# Side-chain replacements in a minibinder against a UspA domain-containing protein

The binding site on this UspA domain-containing protein from Spirochaetota posed a problem of mixed chemistry. Leucine, isoleucine and aromatic side chains lay beside acidic residues, with a stretch rich in serines and basic residues nearby. A binder had to cover nonpolar surface while accommodating the polar groups around it.

Target sequence: MIKPIFQKVLILMNGSESSVHAVQYGILMSKLYHCALKAVYVVDTATLKQLTLTKIFVIEESSEYESSLTADGNRYLGYAAELAAAKNVKIETELLHGSIWGETIRAADEFGANLILLGGSEKGEHGDSSMRVSHKRIFENAGCSVLYVKEKQVEQLYKLV

Starting design: DDEEEEEEEEKEENRERAERILERFEKFLERIGKISGDEAAKVLSKIFDIEDVSEDFVEDIIEAFPDFVSHFLKRLLEKQ

In silico complex, binder last:
């Protein structure tokens, strides 16, 4: 017997519209293939540490920004959970701290993910430069398949199911 | 009237904080702009007090820092 190649799917959120489309894509996959979903958001404390070490930020500024990013992450993960619940799809969520690409790969390994979904499109996306680097690093170093969700129709399909 | 004064003081304080961050960032950019190639890795290793700084890491810092700093400054200035 051949095992399904999409059993567990990890989704990296960053608050962008494209990352919301990645969540919607994962929900559609769960409806079709009954795969398990987990959404993660990474508070980039690795970059905050570098900004403090280079004295661009003082520690208080790094702490304040980390708190702001933590609040954003919880809000985005809450939205992912709402999107899944609206379609009767279960989704795990986790807020992580560290390097975006390193924590994403570690979380995928711990979850046992067969697929990582990234939001992104070459057309019309001007994503954060650090996020673009993180996506490249995930693509190069992940222990499972990685998929960029570029489909513009994902939101329409999500609404129909 | 006391609430209005507190809001103006917070806005001014946040502007001053943003200016200090920008000044520190400009100093960092001037320091890095004088250094290129293999020497940049050595300087950043010394600044970060770490043993192994690659040229890929240097590229990530240079590309990521402007966006990260800009994002925080925007949030700081928009909280008012």
């Amino acid at each position: 017997m051949i095992k399904p190649i999409f059993q567990k799917v990890l989704i990296l959120m960053n608050g962008s519209e494209s990352s919301v489309h990645a969540v919607q894509y994962g929900i559609l996959m769960s409806k079709l293939y009954h795969c398990a979903l987990k959404a993660v958001y990474v508070v980039d404390t690795a970059t905050l540490k570098q900004l403090t070490l280079t004295k661009i930020f003082v520690i208080e500024e790094s702490s304040e920004y980390e708190s702001s990013l933590t609040a954003d992450g919880n809000r985005y993960l809450g939205y992912a959970a709402e999107l899944a619940a609206a379609k009767n799809v279960k989704i795990e969520t986790e807020l992580l701290h560290g390097s975006i690409w390193g924590e994403t790969i570690r979380a995928a390994d711990e979850f046992g993910a067969n697929l990582i979904l990234l939001g992104g499109s070459e057309k019309g996306e001007h994503g954060d430069s650090s996020m673009r680097v993180s996506h490249k690093r995930i693509f190069e170093n992940a222990g499972c398949s990685v998929l960029y969700v570029k489909e513009k129709q994902v939101e329409q399909l999500y609404k129909l199911v | 009237d006391d609430e209005e004064e507190e809001e103006e003081e917070e806005k001014e304080e946040n502007r001053e904080r943003a200016e200090r961050i920008l000044e520190r960032f400009e100093k960092f950019l001037e320091r890095i702009g004088k250094i290129s190639g293999d020497e940049a890795a050595k300087v950043l290793s010394k600044i970060f007090d770490i043993e192994d700084v690659s040229e890929d890491f240097v590229e990530d810092i240079i590309e990521a820092f402007p966006d990260f700093v800009s994002h925080f400054l925007k949030r700081l200035l928009e909280k008012q």

All structures and binding effects described here were inferred by computation, and none was observed experimentally. The 80-residue binder met the target with three helices. Each variant was made from the best design so far and compared with it.

## The nonpolar surface around target T54

Replacing F28 in binder helix 1 with glycine (F28G) gave a large predicted loss of affinity. The phenyl ring had rested against target T54 and I56, and without it the complex could not be modelled reliably. Glycine has no side chain and favors helices poorly, so either lost coverage or a less stable helix could have been responsible.

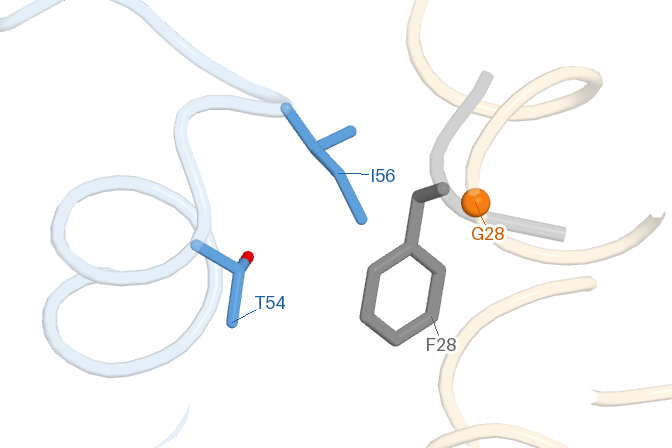
F28G beside target T54 and I56, with the old side chain in gray, the new one in orange and target residues in blue. These views use one predicted model apiece and draw its polar contacts as dashes; the text counts only contacts that most of the models share.

F48V, in binder helix 2, left predicted affinity essentially unchanged and was not retained. Phenylalanine had reached target Q50, L53 and T54, whereas the shorter valine reached only Q50. The additional surface covered by this ring apparently contributed little.

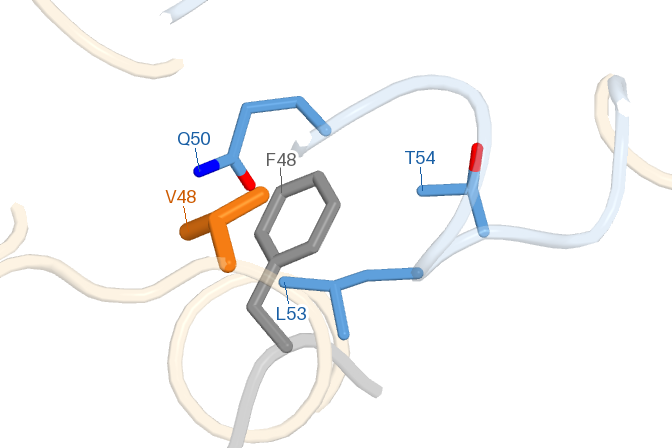
F48V with target Q50, L53 and T54.

## Helix 3 and its polar partners

The variant carrying F57L in binder helix 3 was predicted to bind more tightly and became the best design so far. Neither phenylalanine nor leucine made sustained contact with the target, so the contacts did not explain the gain. An indirect effect through the binder's own core was possible.

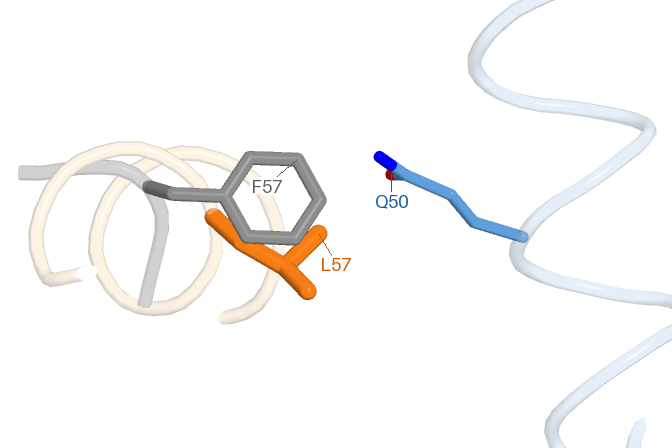
Binder F57L with target Q50.

Predicted affinity fell when binder R17M, E63M and D67S were introduced together. In helix 1, R17 had formed a salt bridge with target E64, while the uncharged methionine lay against target E61. In helix 3, methionine 63 exchanged a contact with target V133 for contact and a backbone hydrogen bond with S129. Binder D67 had hydrogen-bonded to the backbone of target D128 and S129, but serine only grazed this region. The missing polar interactions plausibly mattered, although no single replacement could be blamed.

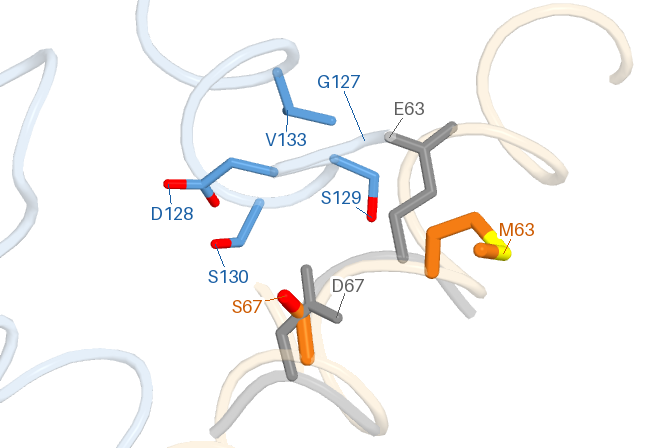
D67S and E63M with target G127, D128, S129, S130 and V133.

H71V, in binder helix 3, was predicted to bind far more weakly. Histidine had both lain against target Y65 and hydrogen-bonded to it, and the valine variant had no dependable binding mode. Valine's side chain cannot form hydrogen bonds, which suggested that the tyrosine needed a polar partner here.

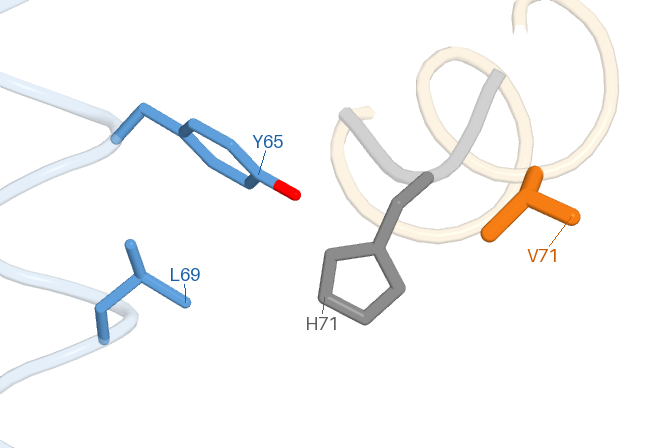
H71V with target Y65 and L69.

A large predicted loss also followed K79E, near the end of binder helix 3. Lysine had formed a salt bridge with target E64, and after the charge reversal no convincing complex emerged. Repulsion between the glutamates was a likely cause.

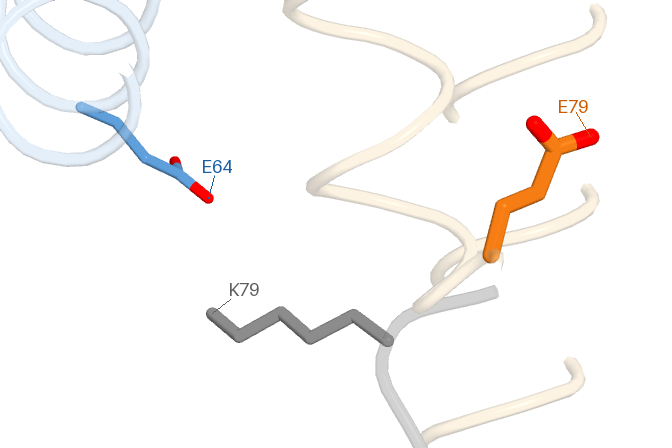
K79E near target E64, with the variant superimposed on the earlier design's pose.

## The surface around target L51

Combining D56W, F68P and R75N in binder helix 3 lowered predicted affinity sharply, and the binder's placement became uncertain. D56 had only brushed target R137, but F68 had nestled among target D44, T47, L48, L51 and Y65. Binder R75 had hydrogen-bonded to target S68 and paired with target D72. Proline removed a broadly engaged ring and could have distorted the helix, while asparagine could not maintain a salt bridge. Their separate costs remained unknown.

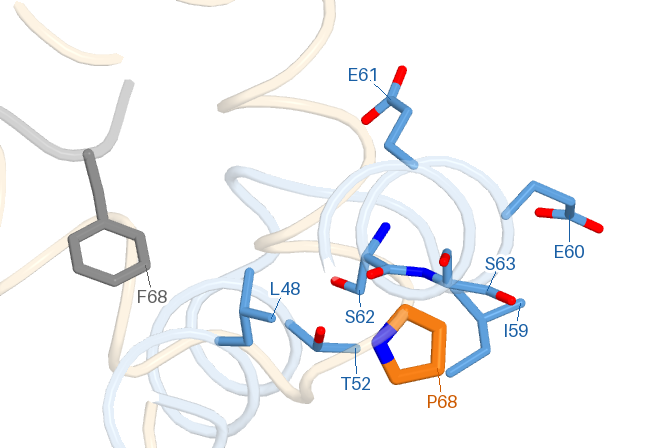
F68P near target L48, T52 and E61, with the variant overlaid on the earlier design's pose.

The binder variant with F28W, F65W and F68Q was likewise predicted to bind much more weakly. All three phenylalanines had lain at the interface: F28 against target T54 and I56, F65 across T47, Q50, L51, T54 and I56, and F68 between L51 and Y65. No trustworthy arrangement was found afterward. The tryptophans may have been too bulky, or glutamine too polar, but the combination could not distinguish these explanations.

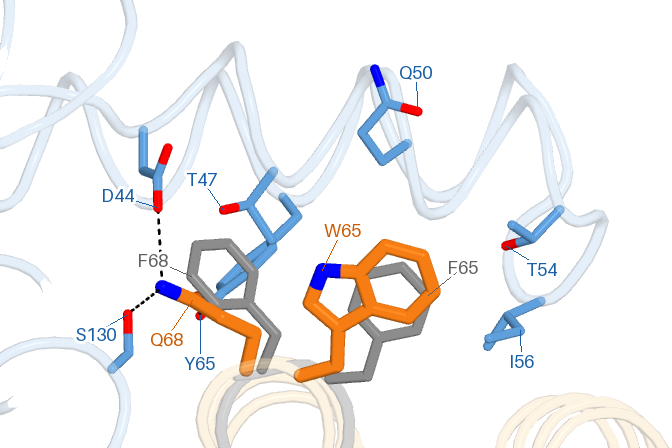
F68Q and F65W with target D44, T47, Q50, T54, I56, Y65 and S130.

## The flanks of the site, at target F57, E64 and S129

I21V, in binder helix 1, produced a large predicted loss. Isoleucine had touched target F57 and E61, and shortening it by one carbon left the binding mode unresolved. A small gap may have been costly among these particular neighbors, although the contacts alone did not account for so large an effect.

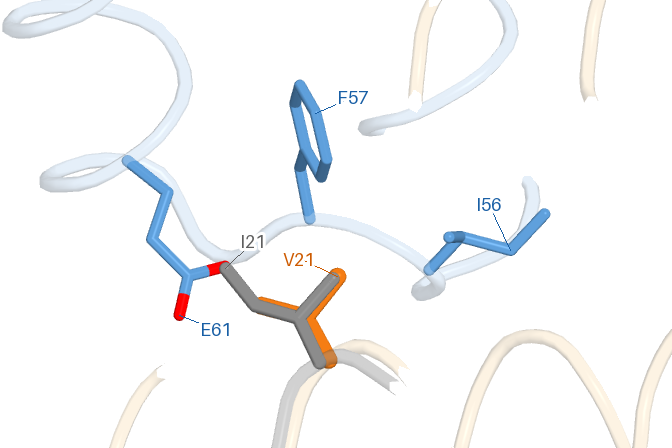
I21V with target I56, F57 and E61.

Predicted affinity held steady with E63S in binder helix 3, which was not carried forward. Glutamate had contacted target V133, whereas serine made only a glancing contact with S129. A long acidic side chain therefore seemed dispensable, hinting that the earlier loss with R17M, E63M and D67S did not stem simply from removing this glutamate.

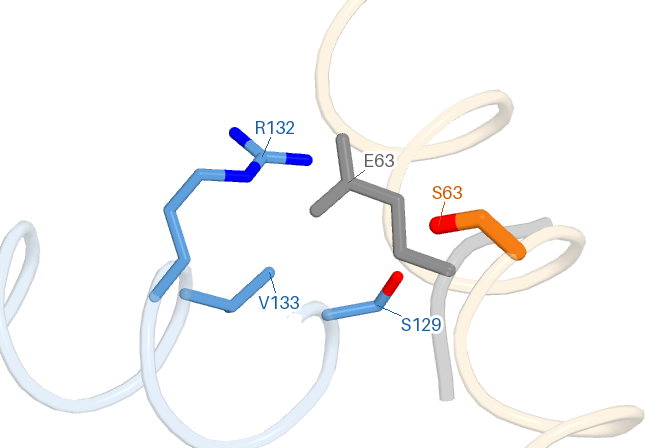
E63S with target S129, R132 and V133.

With L76Y in binder helix 3, predicted affinity dropped steeply. Leucine had scarcely reached target E64, and the tyrosine variant could not be positioned with confidence. So marginal a contact did not explain the loss, though the larger ring may have crowded the interface or the binder's own helices.

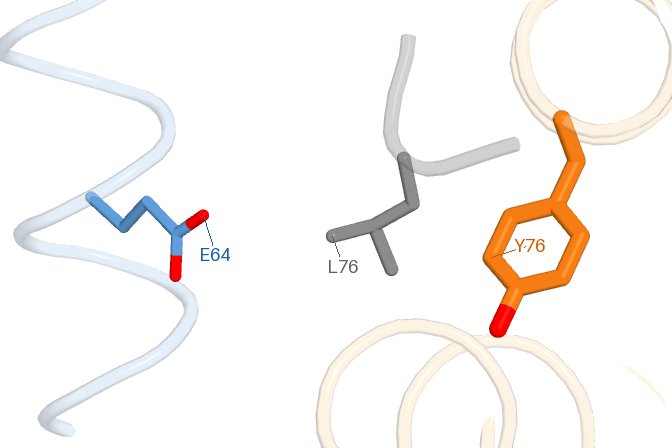
L76Y near target E64, with the variant superimposed on the earlier design's pose.

I21Q, another replacement in binder helix 1, was predicted to bind far more weakly. The isoleucine that had met target F57 and E61 gave way to a polar amide, and no credible complex was obtained. Together with the valine variant, this suggested that the position was sensitive to side-chain shape in this background, and perhaps also to polarity.

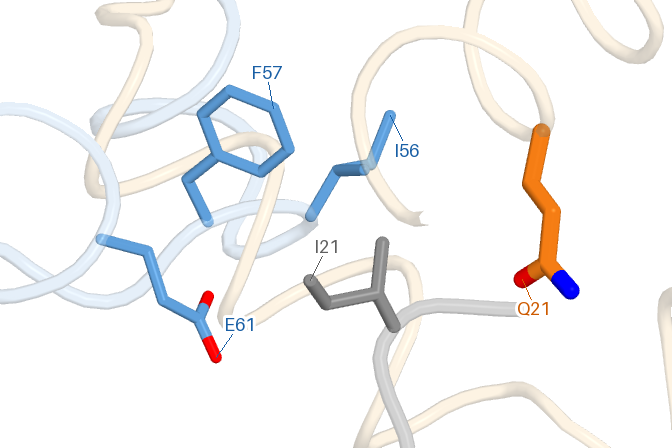
I21Q with target I56, F57 and E61, with the variant overlaid on the earlier design's pose.

## The aromatic patch at target Y65 and the surface around S130

F72Y, in binder helix 3, gave a predicted gain and joined F57L in the best design so far. Phenylalanine had contacted target F57, E61, E64 and Y65. Tyrosine stayed against F57, E61 and Y65 and now hydrogen-bonded to E64. Its hydroxyl probably suited this boundary between aromatic and acidic residues, adding a polar interaction while the ring remained engaged. Elsewhere, binder I47 came against target L53, and binder I61 against target Q50.

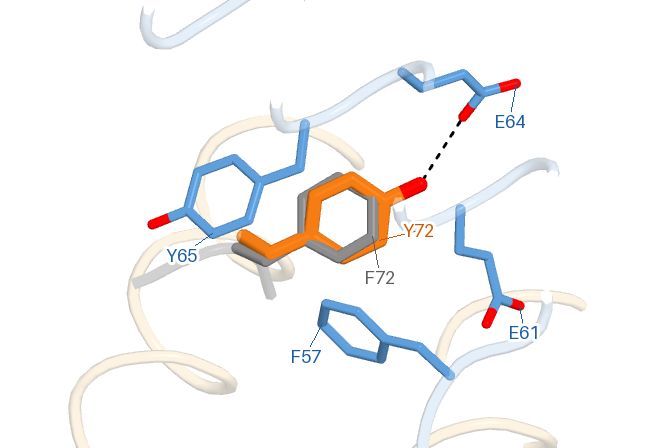
F72Y with target F57, E61, E64 and Y65.

Predicted affinity rose substantially with binder I21V, A64Q and H71D, and all three were carried forward. Valine 21 kept the contact with target F57 but lost that with E61. In helix 3, alanine 64 had merely touched target S130, whereas glutamine hydrogen-bonded to it and extended to V133. Aspartate 71 preserved histidine's contact and hydrogen bond with target Y65, consistent with a need for polarity there. Binder D60 also gained a salt bridge to target K136, E63 a backbone hydrogen bond to S129, and R75 a contact with Y65.

The glutamine's reach offered a plausible explanation, but it was never tested alone. Notably, I21V had caused a large predicted loss by itself. Its cost was evidently either absent or outweighed once F72Y, A64Q and H71D were present.

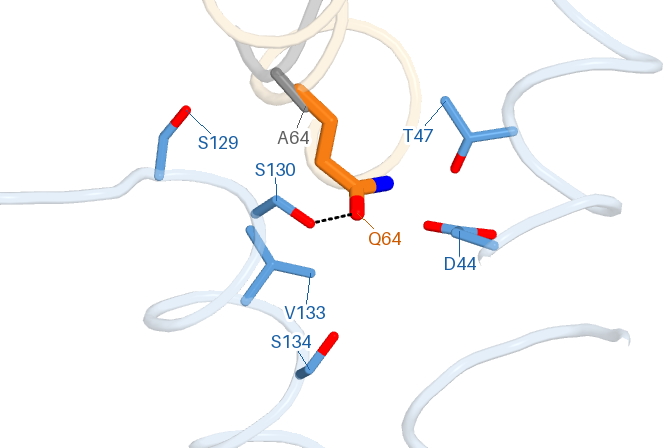
A64Q with target D44, T47, S129, S130, V133 and S134.

## The start of helix 3 and the target stretch from D128 to R137

Binder E59D brought no appreciable change in predicted affinity and was not retained. Neither acid engaged the target steadily, so shortening the side chain while keeping its charge presumably left the interface undisturbed.

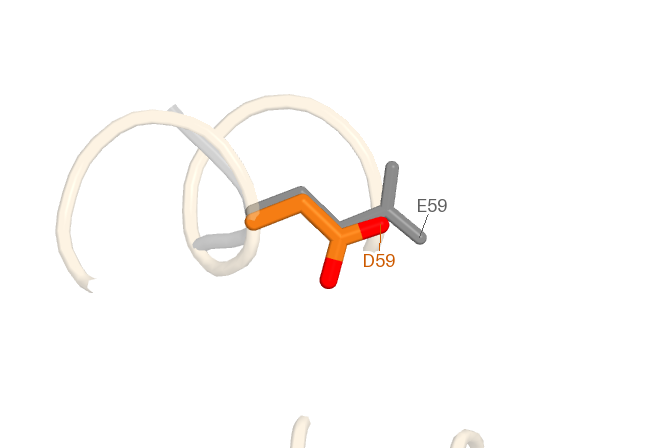
E59D, with no target residue close enough to be drawn.

The variant combining L57E, Q64D and D67H in binder helix 3 was predicted to bind more weakly. Leucine 57 had just reached target R137, and glutamate made no lasting contact. Aspartate 64 gave up glutamine's interactions with target S130 and V133 and placed a negative charge near target D44. Histidine 67 lost the hydrogen bonds to target S129, and removing the like-charge pairing between binder D67 and target D128 did not rescue the variant. The binder D60 salt bridge to K136 and E63 backbone bond to S129 also disappeared. The loss could not be assigned to any one replacement.

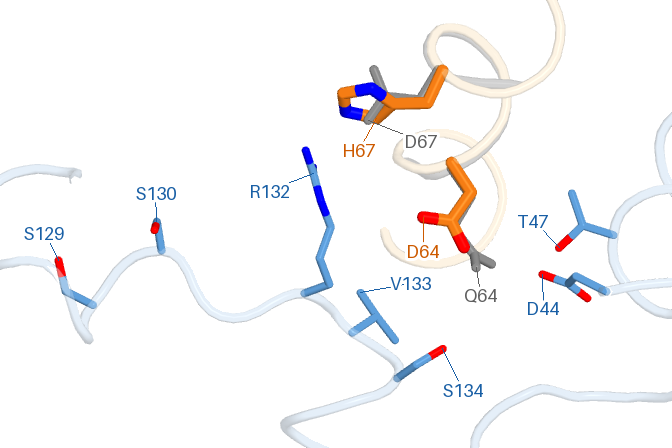
Q64D and D67H with target D44, T47, S129, S130, R132, V133 and S134.

## The best design and the preferences of the site

The best design overall carried I21V, F57L, A64Q, H71D and F72Y. Its interface was modelled with confidence, and it was predicted to bind far more tightly than the starting design.

Final design: DDEEEEEEEEKEENRERAERVLERFEKFLERIGKISGDEAAKVLSKIFDIEDVSEDLVEDIIEQFPDFVSDYLKRLLEKQ

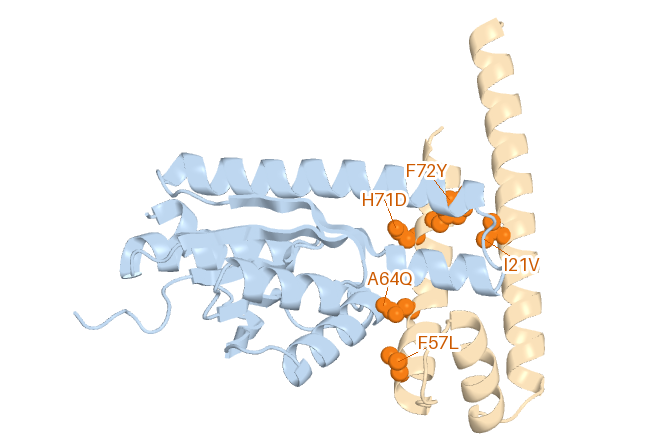
The final complex, with the target in pale blue, the binder in pale orange and side chains differing from the start as orange spheres.

The predictions favored a nonpolar center, with binder F28, F65 and F68 covering the target surface around L51, T54, I56 and Y65. The evidence for F65 and F68 came only from combined replacements. Binder position 21 suited an aliphatic residue against target F57, with the acceptable size depending on the rest of the design. Leucine was preferred to phenylalanine at binder position 57, while positions 48, 59 and 63 tolerated smaller residues.

Around that center, the predictions favored hydrogen-bonding side chains: tyrosine at binder position 72 for target E64, and histidine or aspartate at 71 for target Y65. Less directly, they supported glutamine at 64 for target S130 and aspartate at 67 for target S129. Binder R17, R24 and R75 complemented target E64, E61 and D72, while binder D60 paired with target K136 and R137.

The models disfavored glycine at binder position 28, glutamine at 21, valine at 71, tyrosine at 76 and glutamate at 79, although the K79 salt bridge was absent from the final interface. Combined variants also cautioned against proline within helix 3 and against an acid at binder position 64, close to target D44.